# Tuning an antibody Fv against a glutaredoxin domain-containing protein

Target, a glutaredoxin domain-containing protein: MPKVTIYTTPTCVYCKMTKDFFKENNVTYEEKDVSVDAAARDEMVAKSNQMGVPVIDIDGELTIGFDKERILKLLNINK

Starting Fv, numbered sequentially along each chain: VH: QVQLQQWGAGLLKPSETLSLTCGVYGESLSDHYWSWVRQPPGKRLEWIGEIKHGASPLYHPSLKSRVTISLDMSKNQFSLNLTSVTAADTAVYFCARRDDDDGQWFDPWGQGTLVTVSS VL: DIQMTQSPSFVSASVGDRVTITCRASQGNNFGVAWYQQKPGKAPKLVIYANDNLESGVPSRFSGSGSGTEFTLTISSLQPEDFATYYCQHLVSLSSFGQGTKLEIK

This is the structural model for those sequences.
Amino acid sequence: MPKVTIYTTPTCVYCKMTKDFFKENNVTYEEKDVSVDAAARDEMVAKSNQMGVPVIDIDGELTIGFDKERILKLLNINK
Amino acid sequence: QVQLQQWGAGLLKPSETLSLTCGVYGESLSDHYWSWVRQPPGKRLEWIGEIKHGASPLYHPSLKSRVTISLDMSKNQFSLNLTSVTAADTAVYFCARRDDDDGQWFDPWGQGTLVTVSS
Amino acid sequence: DIQMTQSPSFVSASVGDRVTITCRASQGNNFGVAWYQQKPGKAPKLVIYANDNLESGVPSRFSGSGSGTEFTLTISSLQPEDFATYYCQHLVSLSSFGQGTKLEIK
């Protein structure tokens, strides 16, 4: 069971699209709202070396933005 | 029409502090991200950092220990300070706006300021 | 972080030519890139936003396309004012700019 964390803001359309994808695939994730959680924002920037959202962390493997093929592979969801 | 105009000293000696100011005309600083980007001669653009009103600034990790970005809401201006400059900091410095409604690009830009760090 | 690599680094072309510039990302991104035009001594100017949307005031001869790891900027009939350097930028990793493609008159 991979650990999934997504860094988001409330107004981010791309973050909403990413969360919808996770819900459709029954993926449990932790959400960190970087607009109100400064520690989470610093954590995201330290890991990804940039400040844009979404950033998706799957067992330490980062996806900056959204890459469906990469995410499905990291989640070990075979089709 | 939103316009950004920038000013500050362009010739520095090593160890000095770079200080630039960007004035924003036609729009309040209260929205959006207000960014600094630099371009060393003949090189690609390098994002330095940004600030949004009501939030702490964000800086590129490689510059975080030396950079400060601040807002002055009363003057509708934002600023860049970069301490302990070296020749590697020679670049054209631009201010730019990044729209906070899913804007992931910079528009508009200031006119640019060439900063030269002499030996 | 995300590396953006442009090709070619230089294009020598004539007025009226069709020019294609490519930007490759080290990691796939379904949201795409922005494209900027920069003339000597000037600030970058946004040409394409959100991957394939033409910025207001930019001529329709400019177009953007691409997905995954490869993105292109195309100028369908080159004009004298189009000679400049073009940069791509990752739409989520804001520090990730391409190294530029200089478009020169032949």
């Amino acid at each position: 069971m991979p650990k999934v964390t997504i860094y988001t803001t409330p107004t981010c359309v791309y973050c909403k699209m990413t969360k919808d994808f996770f819900k459709e695939n029954n993926v449990t994730y932790e959400e960190k709202d970087v607009s109100v959680d400064a520690a989470a924002r610093d954590e995201m920037v330290a890991k990804s070396n940039q400040m844009g959202v979404p950033v998706i962390d799957i067992d330490g493997e980062l996806t900056i933005g959204f890459d469906k093929e990469r995410i499905l592979k990291l989640l070990n969801i075979n089709k | 029409q939103v316009q950004l105009q920038q000013w500050g000293a362009g010739l520095l000696k090593p160890s000095e502090t770079l200080s630039l100011t960007c004035g924003v005309y036609g729009e309040s600083l209260s929205d959006h991200y207000w960014s600094w980007v630099r371009q060393p001669p003949g090189k690609r653009l390098e994002w330095i950092g940004e600030i949004k009103h009501g939030a702490s600034p964000l800086y590129h990790p490689s510059l975080k220990s030396r950079v400060t970005i601040s807002l002055d809401m009363s003057k509708n201006q934002f600023s860049l300070n970069l301490t302990s400059v070296t020749a590697a900091d020679t670049a054209v410095y631009f201010c730019a706006r990044r729209d906070d409604d899913d804007g992931q690009w910079f528009d508009p830009w200031g006119q640019g300021t060439l900063v030269t760090v002499s030996s | 972080d995300i590396q953006m690599t442009q090709s070619p680094s230089f294009v020598s072309a004539s007025v009226g030519d069709r020019v294609t510039i490519t930007c490759r990302a080290s990691q796939g991104n379904n949201f795409g890139v922005a494209w900027y035009q920069q003339k000597p001594g000037k600030a970058p100017k946004l040409v394409i936003y959100a991957n394939d949307n033409l910025e207001s005031g930019v001529p329709s001869r400019f177009s953007g396309s691409g997905s995954g790891t490869e993105f292109t900027l195309t100028i369908s009939s080159l004009q004298p004012e189009d000679f400049a350097t073009y940069y791509c930028q990752h739409l989520v990793s804001l520090s990730s700019f391409g190294q530029g493609t200089k478009l020169e008159i032949k």

All structures and binding changes here are computational predictions, not measurements.

## Round 1

Heavy-chain Leu58 goes to Ile and light-chain Asn30 to Ser. Leu58, in CDR-H2, rests against target Arg41 and Met51. Asn30, in CDR-L1, packs against target Phe66, pairs backbones with it and hydrogen-bonds to the target's Lys68 backbone.

The pair is predicted to be severely damaging, with no reliable pose. Serine may be too short to reach Lys68, though the branched isoleucine could also be responsible.

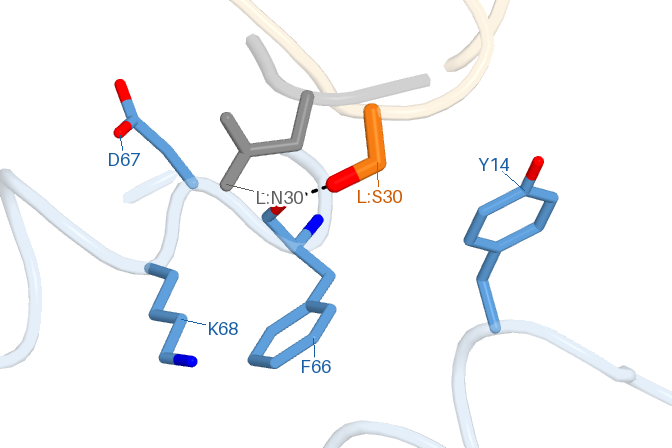
Light-chain Asn30 to Ser near target Phe66, Asp67 and Lys68, with the old side chain gray, the new one orange and target residues blue. The close-ups each come from a single predicted structure, whose polar contacts are dashed; a bond that most other predictions lack is treated as absent in the text.

## Round 2

Both replacements are in CDR-L1: light-chain Asn29 to Asp and Asn30 to Ile. Asn29 only grazes target Phe66, while Asn30 bonds to the Phe66 and Lys68 backbone.

Computed binding goes down sharply, and the docking becomes uncertain. Isoleucine's side chain cannot hydrogen-bond, a plausible cost, but the new charge next door may also matter.

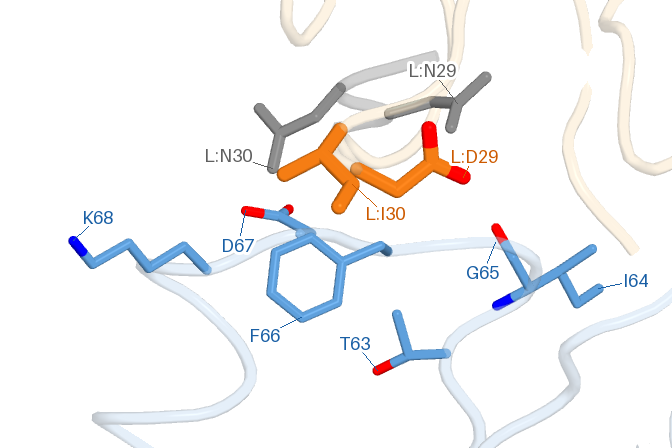
Light-chain Asn29 to Asp and Asn30 to Ile, overlaid on the earlier pose, beside target Phe66, Asp67 and Lys68.

## Round 3

Heavy-chain Ser56 becomes Asn and light-chain Phe31 becomes Ile. Ser56, in CDR-H2, just brushes target Arg41. Phe31, in CDR-L1, nestles among target Tyr14, Met17, Pro54, Gly65 and Phe66.

This variant is expected to be a far weaker binder and cannot be placed with confidence. Isoleucine keeps the hydrophobicity, so I suspect this patch needs the flat ring.

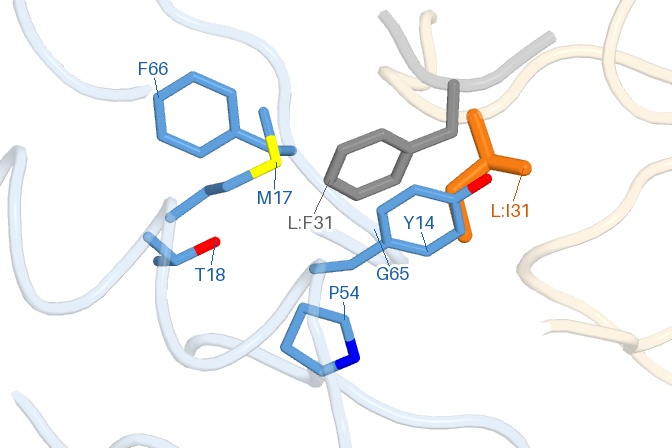
Light-chain Phe31 to Ile, overlaid on the earlier pose, among target Tyr14, Met17, Pro54 and Phe66.

## Round 4

In CDR-L3, light-chain Ser93 goes to Gly and Leu94 to Tyr. Ser93 lies against target Gln50, and Leu94 against target Met51.

Together they are predicted to destabilize the complex greatly, leaving no dependable pose. Glycine removes a side chain and may loosen the loop, while tyrosine adds bulk. This round cannot separate those effects.

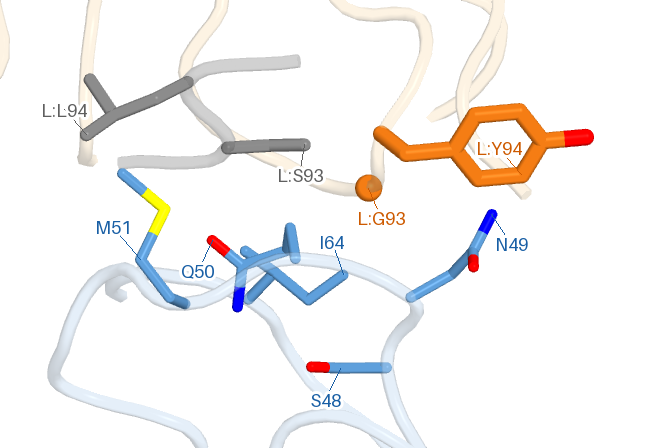
Light-chain Ser93 to Gly and Leu94 to Tyr, overlaid on the earlier pose, near target Gln50 and Met51.

## Round 5

Light-chain Asn29 to Asp now comes with light-chain Ser93 to Arg. The asparagine skims target Phe66, and the serine contacts target Gln50.

The combination is expected to reduce affinity drastically, and no clear binding mode emerges. Arginine may be too long for the space beside Gln50, although Asp29 remains a suspect.

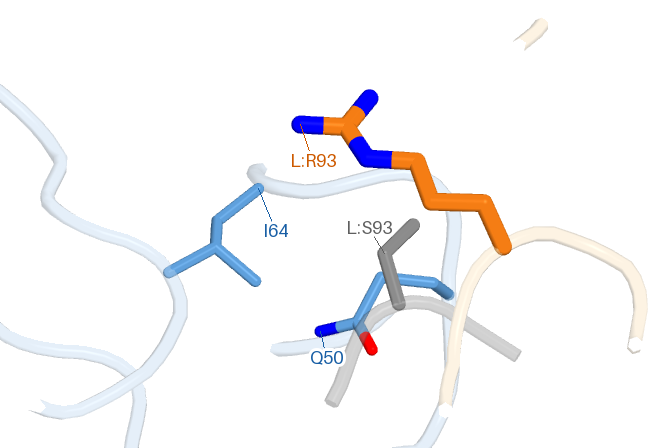
Light-chain Ser93 to Arg near target Gln50 and Ile64.

## Round 6

Heavy-chain Ala55, a CDR-H2 residue with no consistent target contact, becomes Gly. Light-chain Phe31, in the patch around target Tyr14 and Phe66, becomes His.

Computed binding falls steeply, with no trustworthy pose. Histidine keeps a ring, but a smaller, more polar one that probably suits this greasy surface poorly. Glycine could also unsettle its loop.

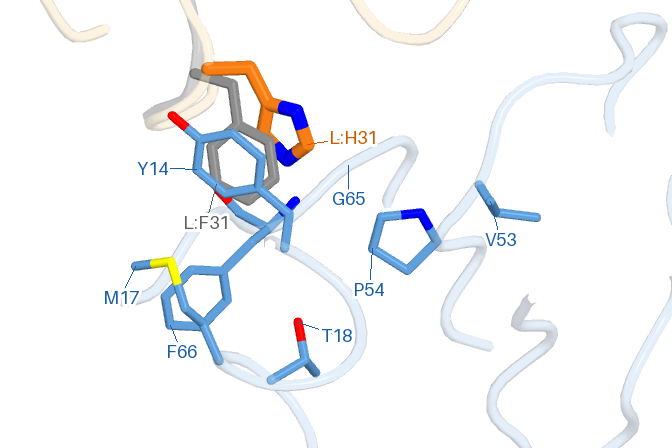
Light-chain Phe31 to His among target Tyr14, Met17, Pro54 and Phe66.

## Round 7

The replacements are heavy-chain Tyr59 to Phe and light-chain Gln27 to Arg. Tyr59, in CDR-H2, has no stable target contact. Gln27, in CDR-L1, hydrogen-bonds to the backbone of target Leu62 and Ile64 and leans on Thr63 and Arg70.

The change is predicted to be highly damaging, and the pose is unresolved. Glutamine's amide can both donate and accept hydrogen bonds along a strand edge. Arginine's side chain only donates, and might be repelled by target Arg70.

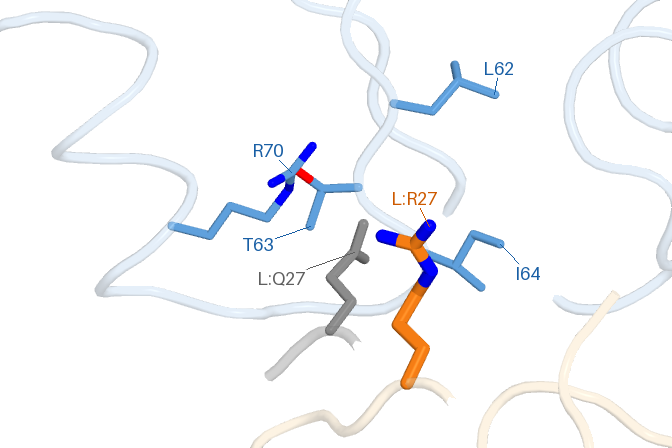
Light-chain Gln27 to Arg beside target Leu62, Thr63, Ile64 and Arg70.

## Round 8

Light-chain Asn30 goes to Tyr and light-chain Val92 to Ile. Asn30 holds the target backbone at Phe66 and Lys68, while Val92, in CDR-L3, sits against target Gly52, Val53, Ile64 and Gly65.

A much weaker binder is expected, with no convincing placement. Both residues grow where the target's backbone lies close, so crowding at either site is plausible.

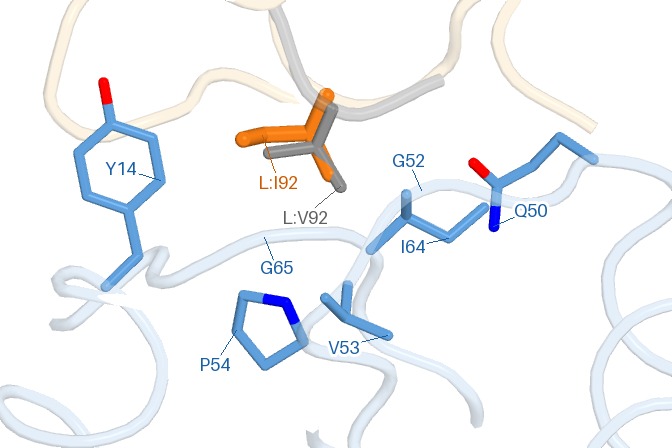
Light-chain Val92 to Ile near target Gly52, Val53, Ile64 and Gly65.

## Round 9

Heavy-chain Ser56, at the fringe of target Arg41, becomes Arg. Light-chain Phe31, against target Tyr14, Met17 and Phe66, becomes Trp.

These replacements are predicted to destabilize the complex badly, and its geometry is left in doubt. Tryptophan may overfill the patch, and the new arginine could face a like charge in Arg41.

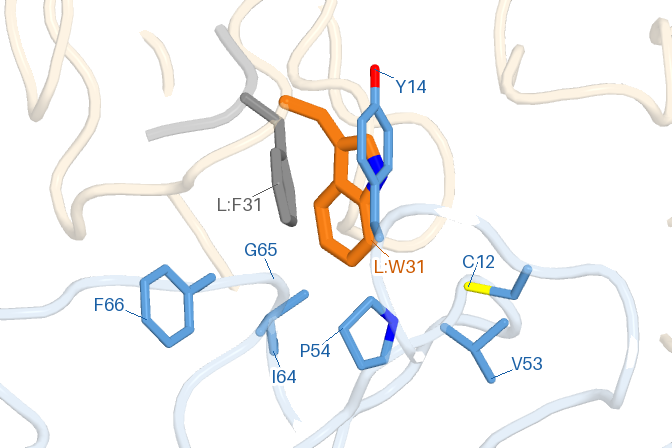
Light-chain Phe31 to Trp, overlaid on the earlier pose, near target Tyr14, Pro54 and Phe66.

## Round 10

Light-chain Asn30, bonded to the target's Phe66 and Lys68 backbone, goes to Leu. Light-chain Ser93, next to target Gln50, goes to Tyr.

Computed binding drops a long way, without a credible pose. Leucine resembles asparagine in shape but lacks its polar end, which hints that shape alone is insufficient. Tyrosine's bulk is another possible cause.

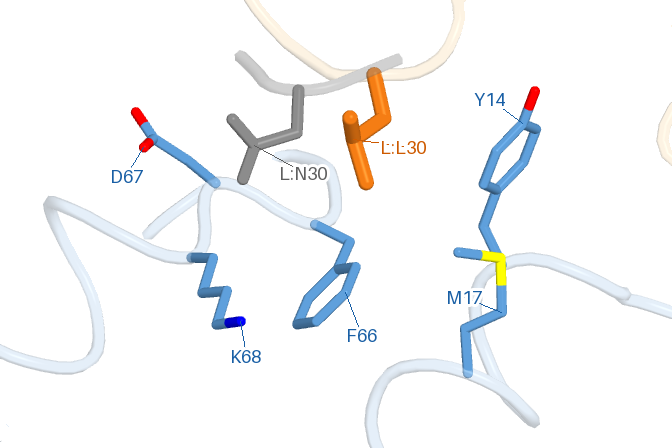
Light-chain Asn30 to Leu beside target Phe66, Asp67 and Lys68.

## Round 11

Light-chain Asn30 becomes Asp and light-chain Leu91 becomes Ile. Asn30 makes the bonds to target Phe66 and Lys68, whereas Leu91, in CDR-L3, has no lasting target contact.

The pair is predicted to be advantageous, and both replacements carry forward in a new running best. Asp30 keeps those bonds and the Phe66 packing, and adds contact with target Asp67 despite their like charges. Ile91 reaches target Tyr14, and heavy-chain Gln104 gains a hydrogen bond to the target's Val53 backbone.

Aspartate probably fits because it preserves asparagine's size and an oxygen that can accept a hydrogen bond. The gain could come from either replacement.

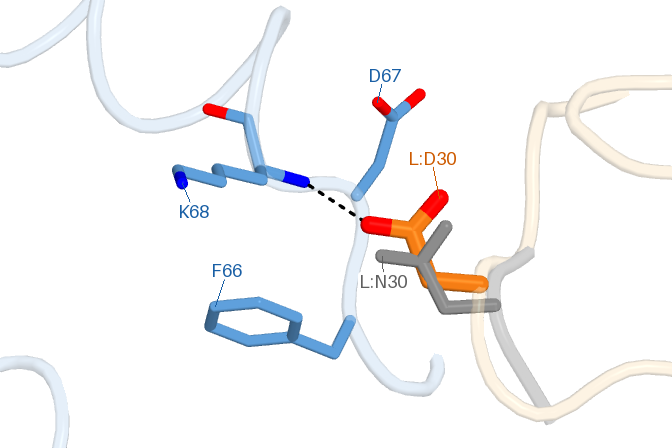
Light-chain Asn30 to Asp beside target Phe66, Asp67 and Lys68.

## Round 12

On the new running best, light-chain Gly28 goes to Arg and Ser93 to Phe. Gly28, in CDR-L1, lightly touches target Phe66 and Asp67, and Ser93 meets target Gln50.

This is expected to reduce affinity severely, and no firm pose is found. Arginine might seem a natural partner for Asp67, but the loop may need glycine's flexibility. Phenylalanine may also crowd Gln50.

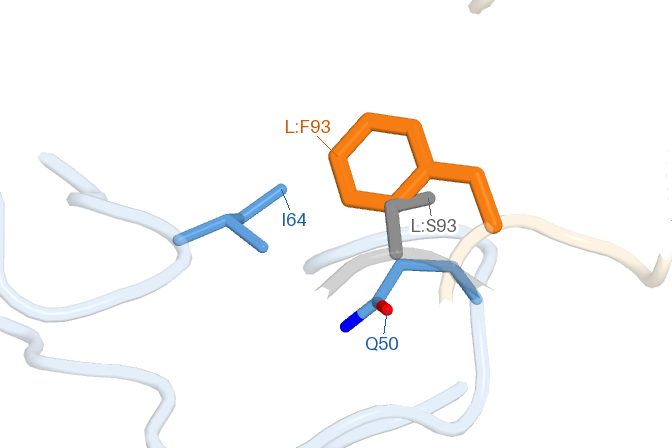
Light-chain Ser93 to Phe near target Gln50 and Ile64.

## Round 13

Light-chain Phe31 becomes Gln and light-chain His90 becomes Met. Phe31 covers the patch around target Tyr14 and Phe66, while His90, in CDR-L3, scarcely reaches target Ile64.

Computed binding goes far down, and the arrangement is uncertain. A flexible polar amide is probably a poor substitute for the ring, and losing His90 might also reshape CDR-L3.

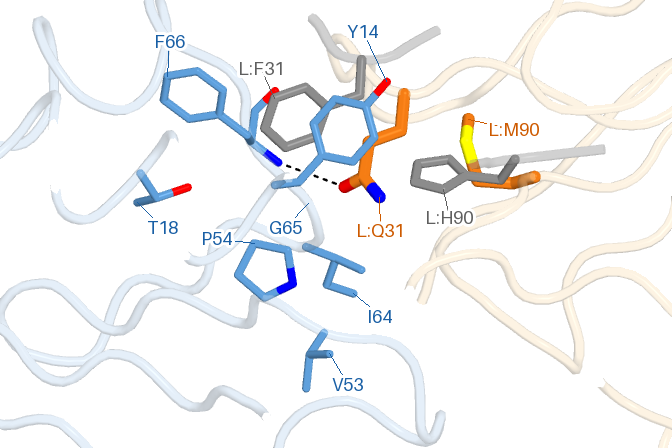
Light-chain Phe31 to Gln and His90 to Met near target Tyr14, Pro54, Ile64 and Phe66.

## Round 14

Heavy-chain Tyr59, now grazing target Met51, goes to Phe. Light-chain Phe31, packed against target Tyr14, Met17 and Phe66, goes to Glu.

The result is predicted to be very damaging, with no settled pose. Burying a carboxylate among hydrophobic side chains is the likeliest cost, though Phe59 also appeared in the predicted loss of round 7.

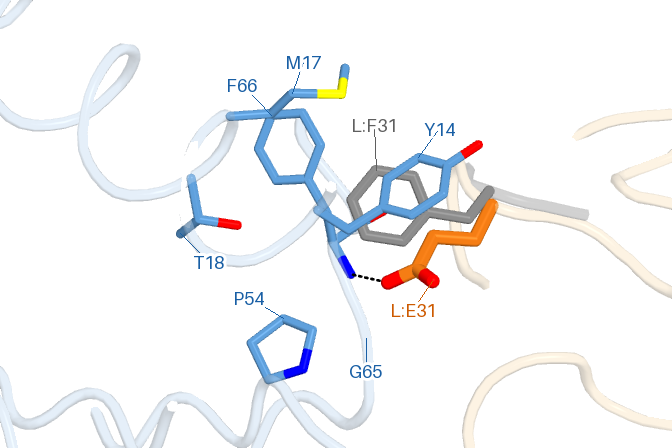
Light-chain Phe31 to Glu among target Tyr14, Met17, Pro54 and Phe66.

## Round 15

Heavy-chain Leu58 becomes Met and light-chain Leu94 becomes Tyr. Leu58 contacts target Arg41 and Met51, while Leu94 in the running best only skims target Gln50.

The pair is expected to enhance affinity, and both replacements join the running best. Met58 keeps the same partners, and Tyr94 lies against target Met51 and Gly52, although light-chain Phe31 loses contact with target Pro54.

The ring may cover the Met51 loop more fully, and flexible methionine may adapt around it, but neither is tested alone. Tyr94 was also present in round 4, so that predicted loss may reflect Gly93 or the different background.

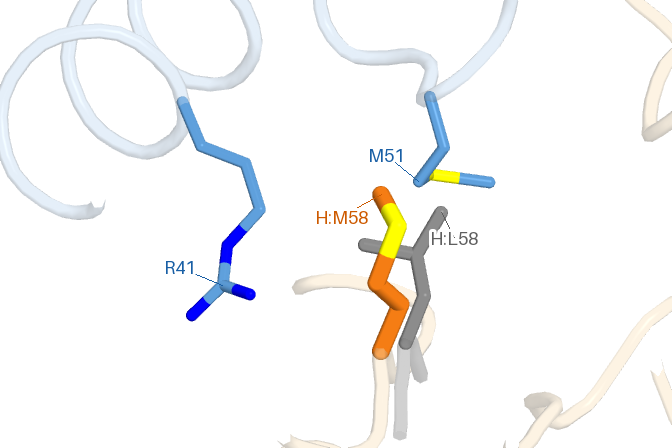
Heavy-chain Leu58 to Met beside target Arg41 and Met51.

## Round 16

Light-chain Gln27 goes to Leu and Asn29 to Asp. Gln27 bonds to the backbone of target Leu62 and Ile64 and touches Thr63. Asn29 lightly brushes target Ile64, Gly65 and Phe66.

The variant is predicted to destabilize the complex strongly and has no reliable docking, so the running best stands. Leucine cannot make the amide's hydrogen bonds, and Asp29 would put another negative charge beside light-chain Asp30, near target Asp67.

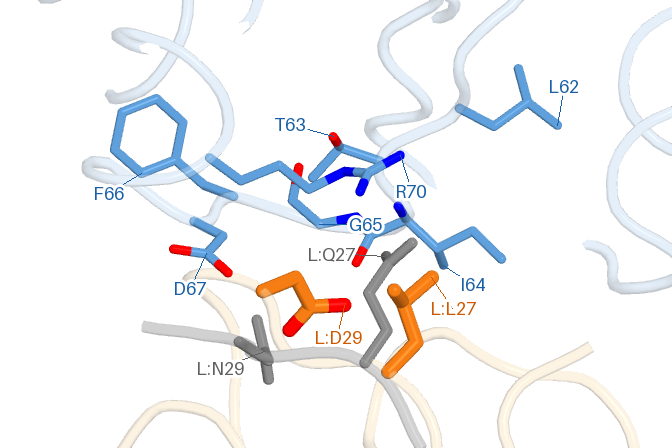
Light-chain Gln27 to Leu and Asn29 to Asp, overlaid on the earlier pose, along target Leu62 through Asp67.

## What this target wants

The overall best is the round 15 design, carrying heavy-chain Met58 and light-chain Asp30, Ile91 and Tyr94. Its interface is modelled with confidence, and it is expected to be a much stronger binder than the start.

Final sequence: VH: QVQLQQWGAGLLKPSETLSLTCGVYGESLSDHYWSWVRQPPGKRLEWIGEIKHGASPMYHPSLKSRVTISLDMSKNQFSLNLTSVTAADTAVYFCARRDDDDGQWFDPWGQGTLVTVSS VL: DIQMTQSPSFVSASVGDRVTITCRASQGNDFGVAWYQQKPGKAPKLVIYANDNLESGVPSRFSGSGSGTEFTLTISSLQPEDFATYYCQHIVSYSSFGQGTKLEIK

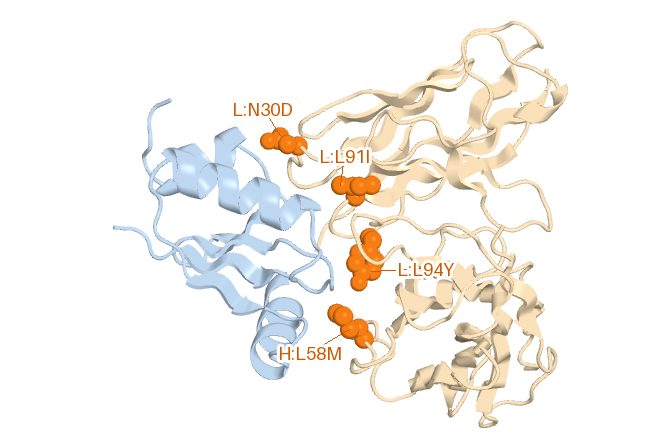
The final complex, with the target pale blue, the binder pale orange and side chains that differ from the start as orange spheres.

The predictions favor a light chain that follows the target's backbone from Leu62 to Lys68. That means an amide at light-chain 27 and a compact hydrogen-bond acceptor, Asp or Asn, at 30. They also favor phenylalanine at light-chain 31, against target Tyr14, Met17 and Phe66. Every variant with a smaller, larger, polar or charged residue there has far lower computed binding.

In CDR-L3, the predictions favor Ile91 and keeping the small Val92 and Ser93, the latter hydrogen-bonding to target Gln50 in the final model. Target Met51 appears to suit hydrophobic cover from light-chain Tyr94 and heavy-chain Trp47 and Met58. Heavy-chain Asp100, Asp102 and Gln104 add contacts with target Thr11, Val13 and Tyr14, respectively, but were never varied.

Because all replacements came in pairs, individual blame remains an inference. With that caution, the predictions favor avoiding light-chain Asp29, large residues at light-chain 28 or 93, glycine at 93, and hydrophobic side chains at 27 or 30, where the target offers backbone hydrogen bonds.